The target is acetoacetate decarboxylase from Actinomycetes.

Target sequence: MSESENIIRRVMERGIGVGSDGSQSPSPDAVVKGHESAWGGPGNLYPIRPYTLTPPALEAFTVRERIHVLVDGLGEDIVDLHGMAIYRRHDPFAADGVELEWATSTITAQFLTLQVTGHSDVFGQVKVSNTPAKPEGARVRPTPSRDGTLMPIKDCVTDIYPQFEIEQLGQVVHTGDRVVRLESRIAMVPPIGDVSRTSARYPLYDSEDRPVGELVAADIEIGALLHHIPISSVTISPALAEVLLKA

Starting minibinder sequence: MSWYEKIQSPEFWEKYGWNTEEPSEEDIELLKEYGVDAEEILKEDNSILTIVFLNFLLSFIRR

This is the structural model for those sequences.
Amino acid sequence: MSESENIIRRVMERGIGVGSDGSQSPSPDAVVKGHESAWGGPGNLYPIRPYTLTPPALEAFTVRERIHVLVDGLGEDIVDLHGMAIYRRHDPFAADGVELEWATSTITAQFLTLQVTGHSDVFGQVKVSNTPAKPEGARVRPTPSRDGTLMPIKDCVTDIYPQFEIEQLGQVVHTGDRVVRLESRIAMVPPIGDVSRTSARYPLYDSEDRPVGELVAADIEIGALLHHIPISSVTISPALAEVLLKA
Amino acid sequence: MSWYEKIQSPEFWEKYGWNTEEPSEEDIELLKEYGVDAEEILKEDNSILTIVFLNFLLSFIRR
Repeated sequence: MSESENIIRRVMERGIGVGSDGSQSPSPDAVVKGHESAWGGPGNLYPIRPYTLTPPALEAFTVRERIHVLVDGLGEDIVDLHGMAIYRRHDPFAADGVELEWATSTITAQFLTLQVTGHSDVFGQVKVSNTPAKPEGARVRPTPSRDGTLMPIKDCVTDIYPQFEIEQLGQVVHTGDRVVRLESRIAMVPPIGDVSRTSARYPLYDSEDRPVGELVAADIEIGALLHHIPISSVTISPALAEVLLKA
Repeated sequence: MSWYEKIQSPEFWEKYGWNTEEPSEEDIELLKEYGVDAEEILKEDNSILTIVFLNFLLSFIRR
């Protein structure tokens, strides 16, 4: 067993996104306290609490990500990345004839931008970003148990088309037409402190769409709420929205 | 030390290649053209997180 395989095994045993740098994620209460506001005031943040519906918003977060990547001819590494995301959460809704509550709700969000950076001894500097021109987003849906009762802990699916800028490769690689799906279980929205993980491997392609490696796994966690911009209060100009959405 | 505590330091962000310099007067004027009142934002919260966020927005505007 190679030293590389031993290192990767030890990291996988700890879980990629949970304490990847040895730190703990903040508690939901700590995050809410750090971004104090009364819901319903001008420019105020809403409280983030378990099992509670939250209004739609344009939000910015810190992000940490851990990726396990193999590139043909260069090797294999696990990369810790940090950065920021801006995304738009939409109105929660329930099926026709169903009362809207946390358990019955569907909640969707779209990434406007996600960018994280890190360093790898194998790959050099690595930047991961989303592809705004493609159908990316997250969704939380009613989550039945085996007996059909809706659970308070809900499945969340996040779909991203990542682009990887890899210094030692000298180009941008991507997952082609295949969306990268990350999954989590959440008790609140936004799901601050919850780790979303892949359960599949994804081929990587170069700028000429030739296979060059594999995304073996990825974990993503959103952290501190940097800014909250309620959709009902237009605080982002069309000009800013346009530049954030350019690929 | 928690991740929340680590992200409060300029050294952490610099390690990951992020810009931690306070926005200049020129930067503030540019952000205002895009509807972001950086002076007011920094007056309320001048933390490293806010600075890195404003520089993040500037990077898209200047792209």

All structures and effects on binding described here are computed predictions, not laboratory measurements.

The first variant carries p.Leu57Ala and p.Phe60Tyr, both in binder helix 5. Leu57 grazes target Ile86 and Leu244, while Phe60 packs against target Thr113, Gln115 and Leu244. The predicted effect is strongly negative relative to the starting design, which is the baseline. The variant has no reliable placement on the target. Lost hydrophobic bulk at 57 or a poorly accommodated hydroxyl at 60 could be responsible.

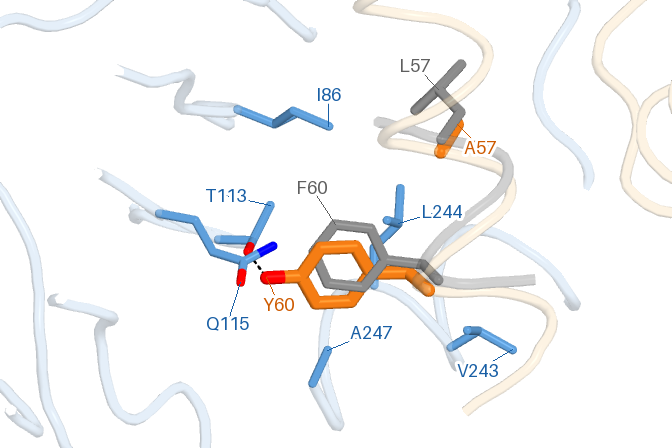
Mutations p.Leu57Ala and p.Phe60Tyr with target Ile86, Thr113, Gln115 and Leu244, showing old side chains in gray, new ones in orange and target residues in blue. Here and below, any dashes link polar atoms that lie close in one sampled model; the text follows the consensus of the predictions, so the two can differ.

Mutations p.Ile7Gly and p.Leu49Gln replace a helix 1 residue resting on target Thr62 and a helix 5 residue resting on target Leu226. This variant scores below the baseline. Gly7 keeps no stable contact, Gln49 lies against target Thr62 and Leu226, and binder Phe60 and Arg63 lose contacts. Both mutations remove hydrophobic surface, and glycine may also loosen the helix.

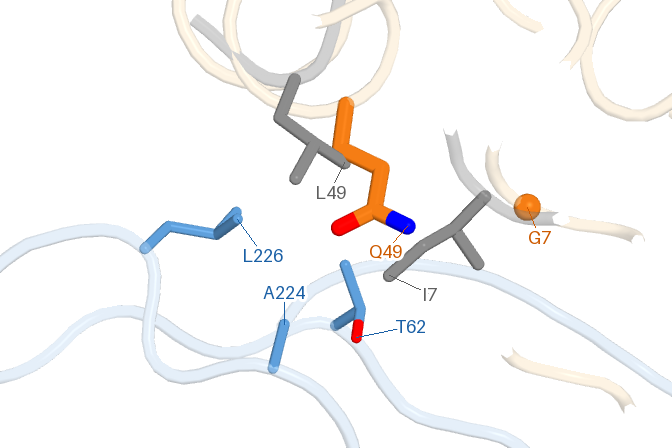
Mutations p.Ile7Gly and p.Leu49Gln with target Thr62, Ala224 and Leu226.

The pair p.Val36Ile and p.Arg63Lys alters two binder loop positions. Val36 brushes target Leu240, and Arg63 hydrogen-bonds to the backbone of target Val243 and Lys246. The predicted effect is negative. Ile36 packs on target Leu240, but Lys63 only skims Ala247, and binder Trp18 loses its bond to target His82. Lysine keeps the charge but may not reproduce the hydrogen bonding of arginine's guanidinium group.

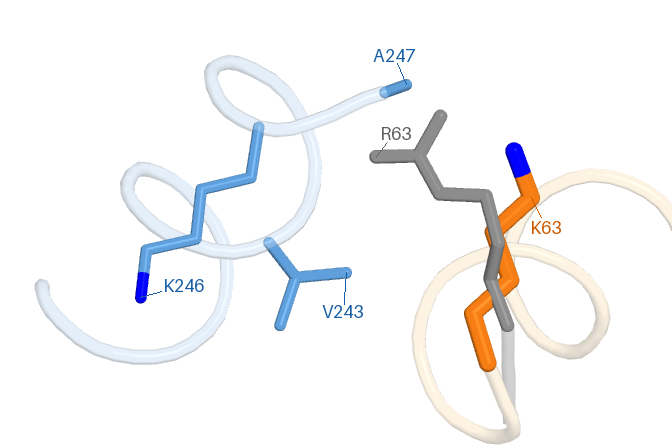
Mutation p.Arg63Lys with target Val243, Lys246 and Ala247.

At the binder's N-terminus, p.Met1Phe and p.Lys6Ile replace a marginal contact with target Ser23 and a salt bridge to target Asp21. The variant scores far below the baseline, and its position on the target is uncertain. Isoleucine cannot pair with aspartate, which may matter, but the phenylalanine could also be the cause.

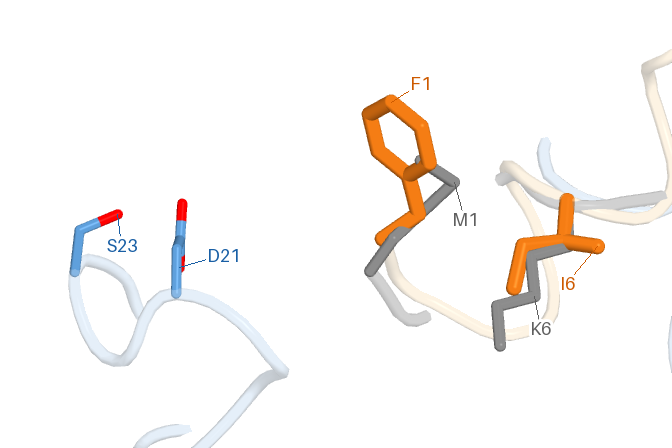
Mutations p.Met1Phe and p.Lys6Ile with target Asp21 and Ser23.

The next variant combines p.Trp3Leu with p.Arg63Tyr. Trp3, in helix 1, lies against target Thr62, Val63, Arg64, His82 and Glu221 through Gly223, while Arg63 bonds to the target backbone at Val243 and Lys246. A large negative effect is predicted, and no dependable binding arrangement emerges. Leucine probably cannot cover the indole's broad footprint, though the loss of arginine may contribute.

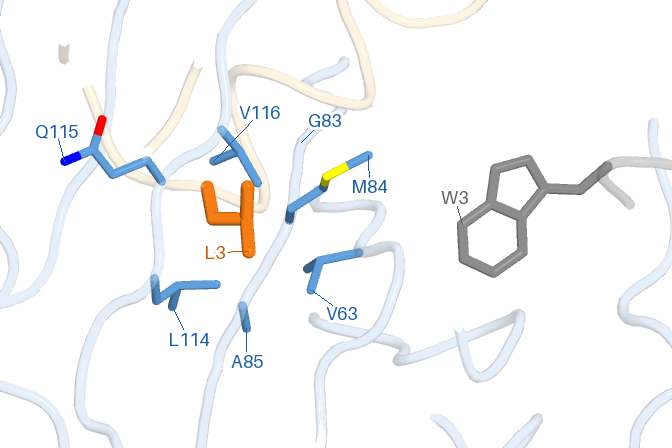
Mutation p.Trp3Leu, with the variant superimposed on the baseline's pose, and target Val63, Gly83, Met84 and Gln115.

With p.Met1Phe and p.Ile7Met, the residues replaced are those brushing target Ser23 and packing on target Thr62. This combination scores far below the baseline and cannot be placed with confidence. Both variants containing Phe1 behave this way, which casts suspicion on it without isolating it.

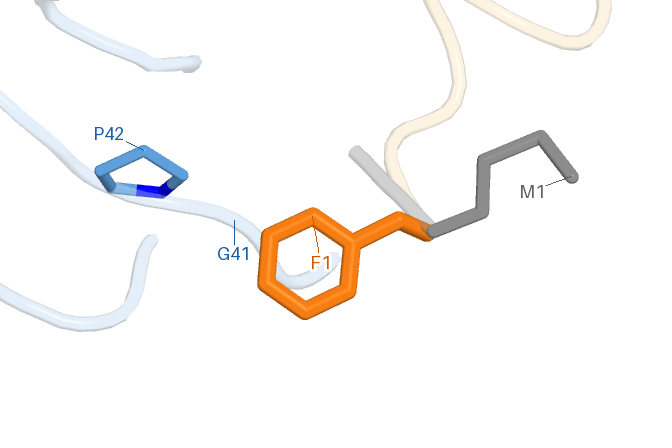
Mutation p.Met1Phe with target Gly41 and Pro42.

Mutations p.Trp3Tyr and p.Trp18Phe shrink two binder aromatics. Trp3 spans the patch around target Arg64. Trp18, in a loop, packs on target Gly83 and Gln115 and hydrogen-bonds to Thr117 and the His82 backbone. The variant scores about level with the baseline, which is retained. Tyr3 packs on target Arg64 and His82 and bonds to Thr62, while Phe18 keeps only Gly83. That new bond and added packing by binder Ile41 and Phe60 may offset the losses.

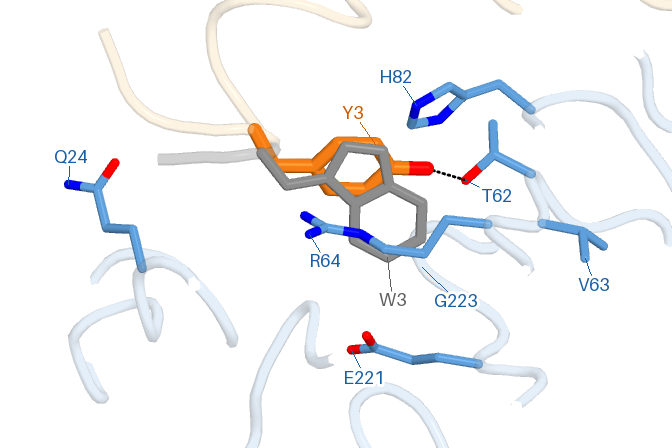
Mutation p.Trp3Tyr with target Thr62, Val63, Arg64 and His82.

Mutations p.Ile7Gln and p.Phe53Tyr add polar groups at two packing positions. Ile7 touches target Thr62, and Phe53, in helix 5, sits among target Ala60, Met84, Ile86, Leu226 and His227. The predicted effect is positive, and this variant becomes the baseline. Both residues keep their packing and gain a hydrogen bond, Gln7 to target Thr62 and Tyr53 to target His227, although binder Arg63 loses some contacts. Satisfying polar partners without giving up packing plausibly explains the gain, but the two contributions cannot be separated.

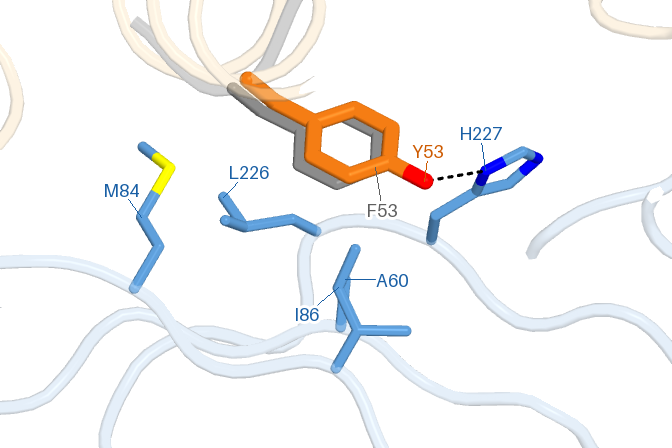
Mutation p.Phe53Tyr with target Ala60, Met84, Ile86, Leu226 and His227.

On this background, p.Trp3Tyr accompanies the reversion p.Tyr53Phe. Trp3 now hydrogen-bonds to target His82 as well as packing broadly, and Tyr53 bonds to target His227. The variant scores far below the baseline. Tyr3 retains only packing on target Arg64 and His82, and Phe53 loses the His227 bond and the Ile86 contact. Weakening two separate anchors at once may account for the size of the drop.

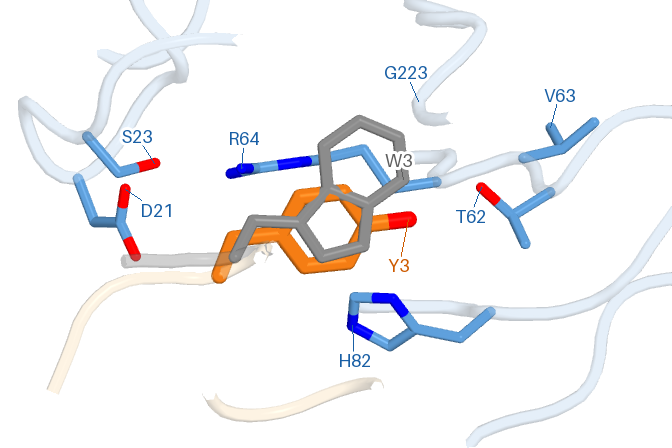
Mutation p.Trp3Tyr, with the baseline binder superimposed on the new pose, and target Thr62, Arg64, His82 and Gly223.

Mutations p.Trp3Arg and p.Tyr16Ser remove two rings that contact target His82. Tyr16, in helix 2, also packs on target Gly118 and makes a backbone hydrogen bond with Thr117. The predicted effect is strongly negative. Arg3 forms a salt bridge with target Glu221 but sits near the like charge of Arg64, and Ser16 merely rests on Thr117. The binder shifts, and its Gln7 and Trp18 lose hydrogen bonds. One ion pair seems a poor exchange for this aromatic packing.

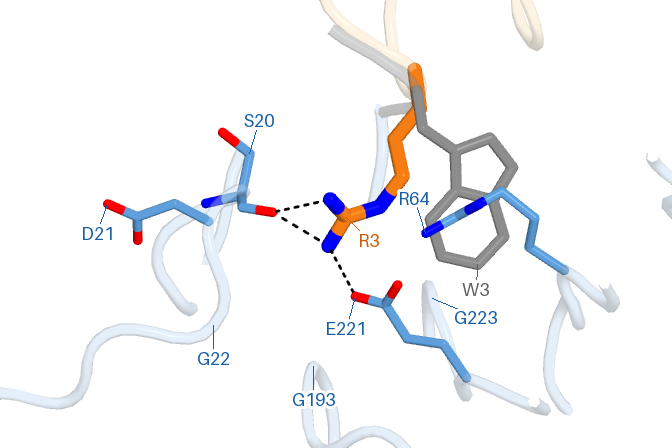
Mutation p.Trp3Arg with target Asp21, Arg64, Glu221 and Gly223.

The single mutation p.Phe60Leu replaces the ring packed against target Thr113, Gln115, Leu244 and Ala247. It scores above the baseline and is carried forward with Gln7 and Tyr53. Leu60 itself touches the target only lightly. However, binder Tyr34 and Ile61 gain packing on target Val243, with Ile61 leaving Leu240, and binder Arg63 gains a bond to the backbone of target Lys246. The smaller side chain may let these residues settle better against the target's C-terminal helix.

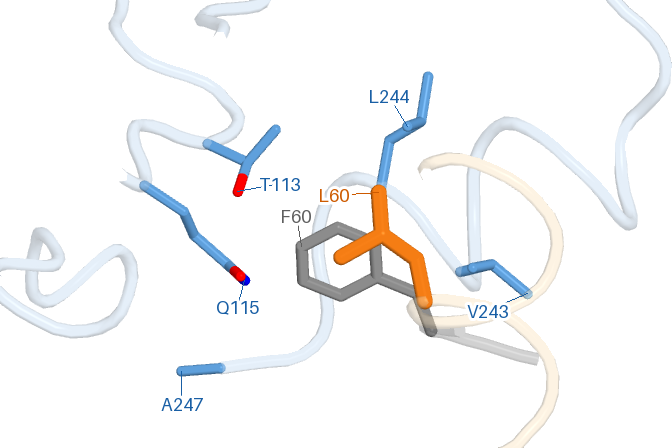
Mutation p.Phe60Leu with target Thr113, Gln115, Val243, Leu244 and Ala247.

Tested alone, p.Trp3Tyr replaces the indole that bonds to target His82 and covers Val63, Arg64 and Glu221 through Gly223. Its predicted effect is negative. Tyr3 reaches only target Arg64 and His82, and the binder moves, its Ile41 and Tyr53 parting from target Trp39 while new contacts form with target Ser37 and Pro42. The larger ring system appears to help hold this baseline in position.

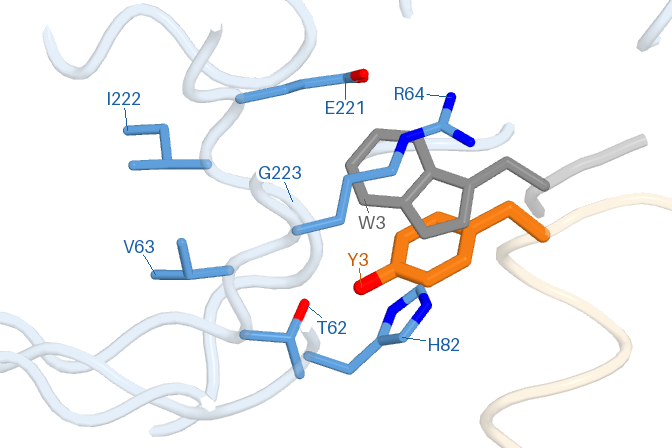
Mutation p.Trp3Tyr with target Val63, Arg64, His82, Glu221, Ile222 and Gly223.

Another variant joins p.Trp3Tyr, at the same broad patch, to p.Phe56Trp in helix 5, where Phe56 packs on target Met84, Ile86, Thr113 and Gln115. It scores below the baseline. Trp56 adds packing on target Ala85 and a hydrogen bond to Gln115, but Tyr3 again has a reduced footprint. The additions at 56 apparently do not compensate.

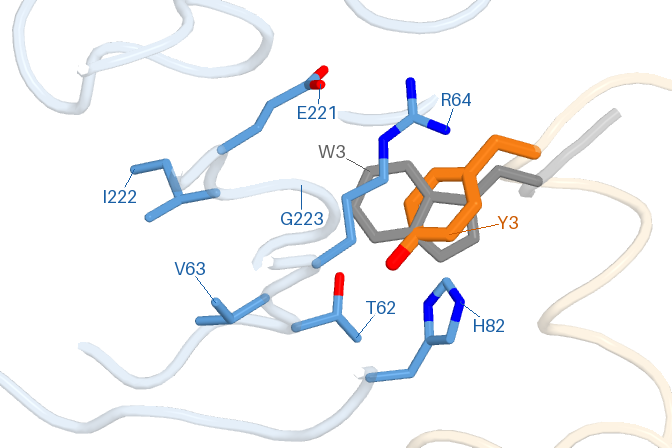
Mutation p.Trp3Tyr with target Thr62, Arg64, His82 and Glu221.

Mutations p.Gln7Ile and p.Trp18Phe replace the binder side chains that hydrogen-bond to target Thr62 and to target His82 and Thr117, respectively. The predicted effect is roughly neutral, and the baseline stays. Ile7 barely reaches target Thr62 and Ala224, Phe18 packs only on Gly83, and binder Trp3 trades its bond to target His82 for packing on Thr62. The lost bonds seem dispensable here, suggesting that Tyr53 may matter more than Gln7 in the earlier gain.

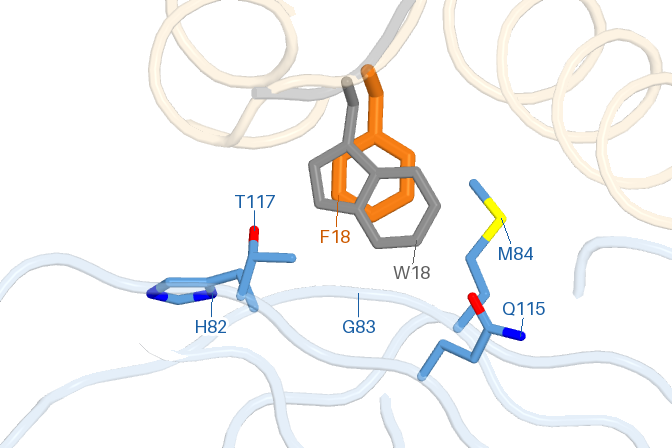
Mutation p.Trp18Phe with target His82, Gly83, Gln115 and Thr117.

By itself, p.Phe56Trp enlarges the ring lying on target Met84, Ile86, Thr113 and Gln115. The variant scores about the same as the baseline and is not adopted. Trp56 again adds target Ala85 and a bond to Gln115. The site evidently has room for either ring, and the contacts do not explain why the additions bring no benefit.

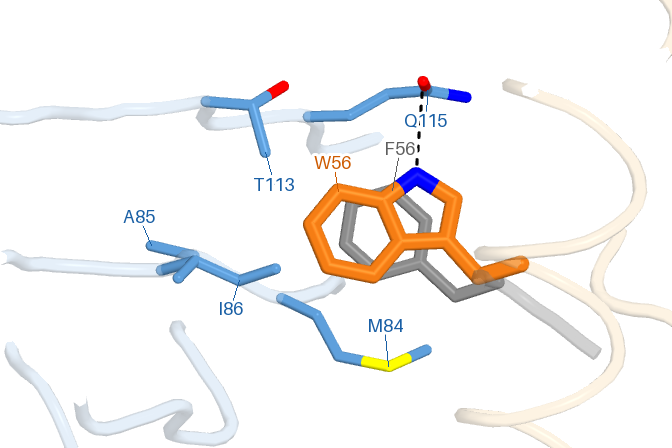
Mutation p.Phe56Trp with target Met84, Ala85, Ile86, Thr113 and Gln115.

Combining p.Trp18Phe and p.Phe56Trp changes two binder residues that both pack on target Gln115. Little net effect is predicted, and the baseline is unchanged. Phe18 keeps only target Gly83, Trp56 bonds to Gln115, and binder Ile41 and Tyr53 lose target Trp39. Since Trp56 alone is neutral, Phe18 appears to be tolerated without needing compensation.

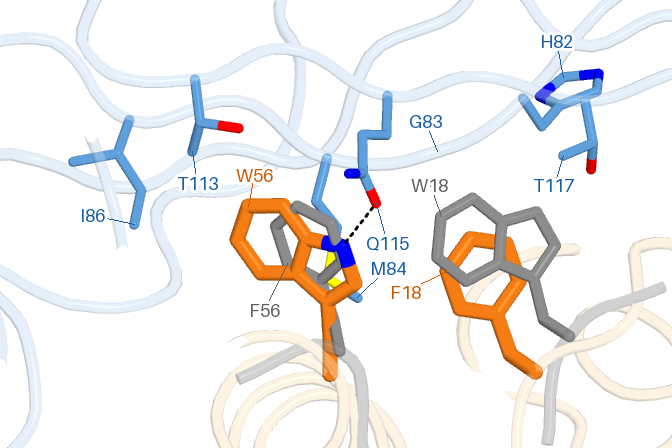
Mutations p.Trp18Phe and p.Phe56Trp with target His82, Gly83, Met84, Gln115 and Thr117.

The pair p.Trp3Tyr and p.Trp18Phe returns on the current baseline, where both tryptophans hydrogen-bond to target His82. It scores far below the baseline. Tyr3 packs only on target Arg64 and His82, and Phe18 only on Gly83. Unlike in the starting background, where this pair is neutral, Tyr3 makes no bond to target Thr62. The drop exceeds that of p.Trp3Tyr alone, so Trp18 may become important once position 3 is weakened.

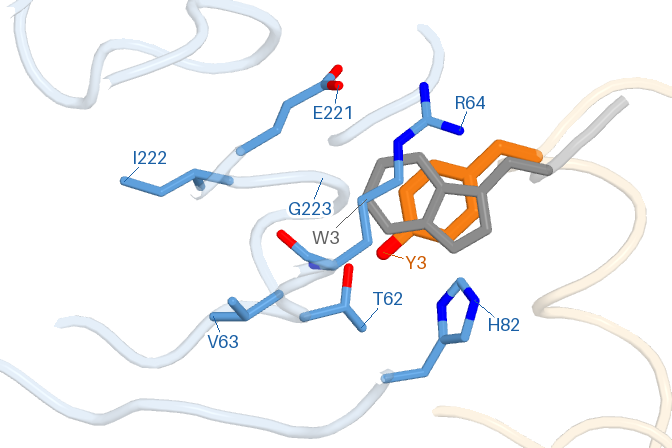
Mutation p.Trp3Tyr with target Val63, Arg64, His82 and Gly223.

The best design overall carries p.Ile7Gln, p.Phe53Tyr and p.Phe60Leu. It scores above the starting design, and its interface is predicted with confidence.

Final sequence: MSWYEKQQSPEFWEKYGWNTEEPSEEDIELLKEYGVDAEEILKEDNSILTIVYLNFLLSLIRR

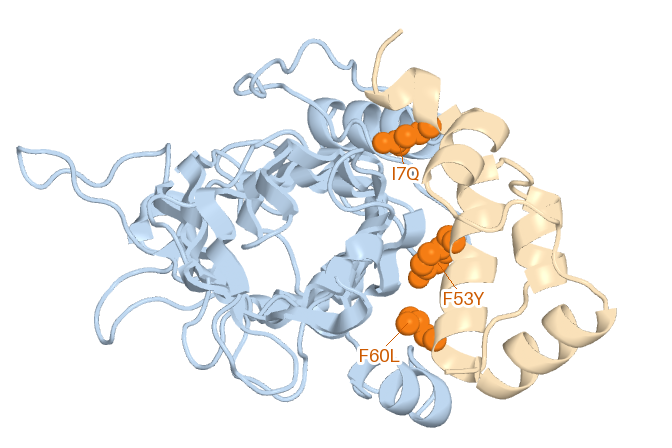
The final complex, with the target in pale blue, the binder in pale orange and side chains that differ from the start as orange spheres.

For this target, the predictions favor aromatic side chains laid across its strands. The best-supported is binder Trp3, which covers target Val63, Arg64 and Glu221 through Gly223 and bonds to His82. Binder Phe12, Trp13, Tyr16 and Trp18 extend the aromatic cover around target His82 through Met84 and Thr117. In helix 5, the predictions favor tyrosine at 53, which packs near target Met84 and Leu226 while bonding to His227, and accept phenylalanine or tryptophan at 56. Near the target's C-terminal helix they prefer leucine to phenylalanine at binder position 60, alongside Tyr34, Ile61 and the backbone-bonding Arg63. Position 7 accepts glutamine or isoleucine.

The predictions argue against shrinking or charging binder position 3, especially while also weakening 16, 18 or 53. Variants with Phe1, or without Lys6, Leu49, Leu57 or Arg63, also score lower, although that evidence comes only from paired mutations.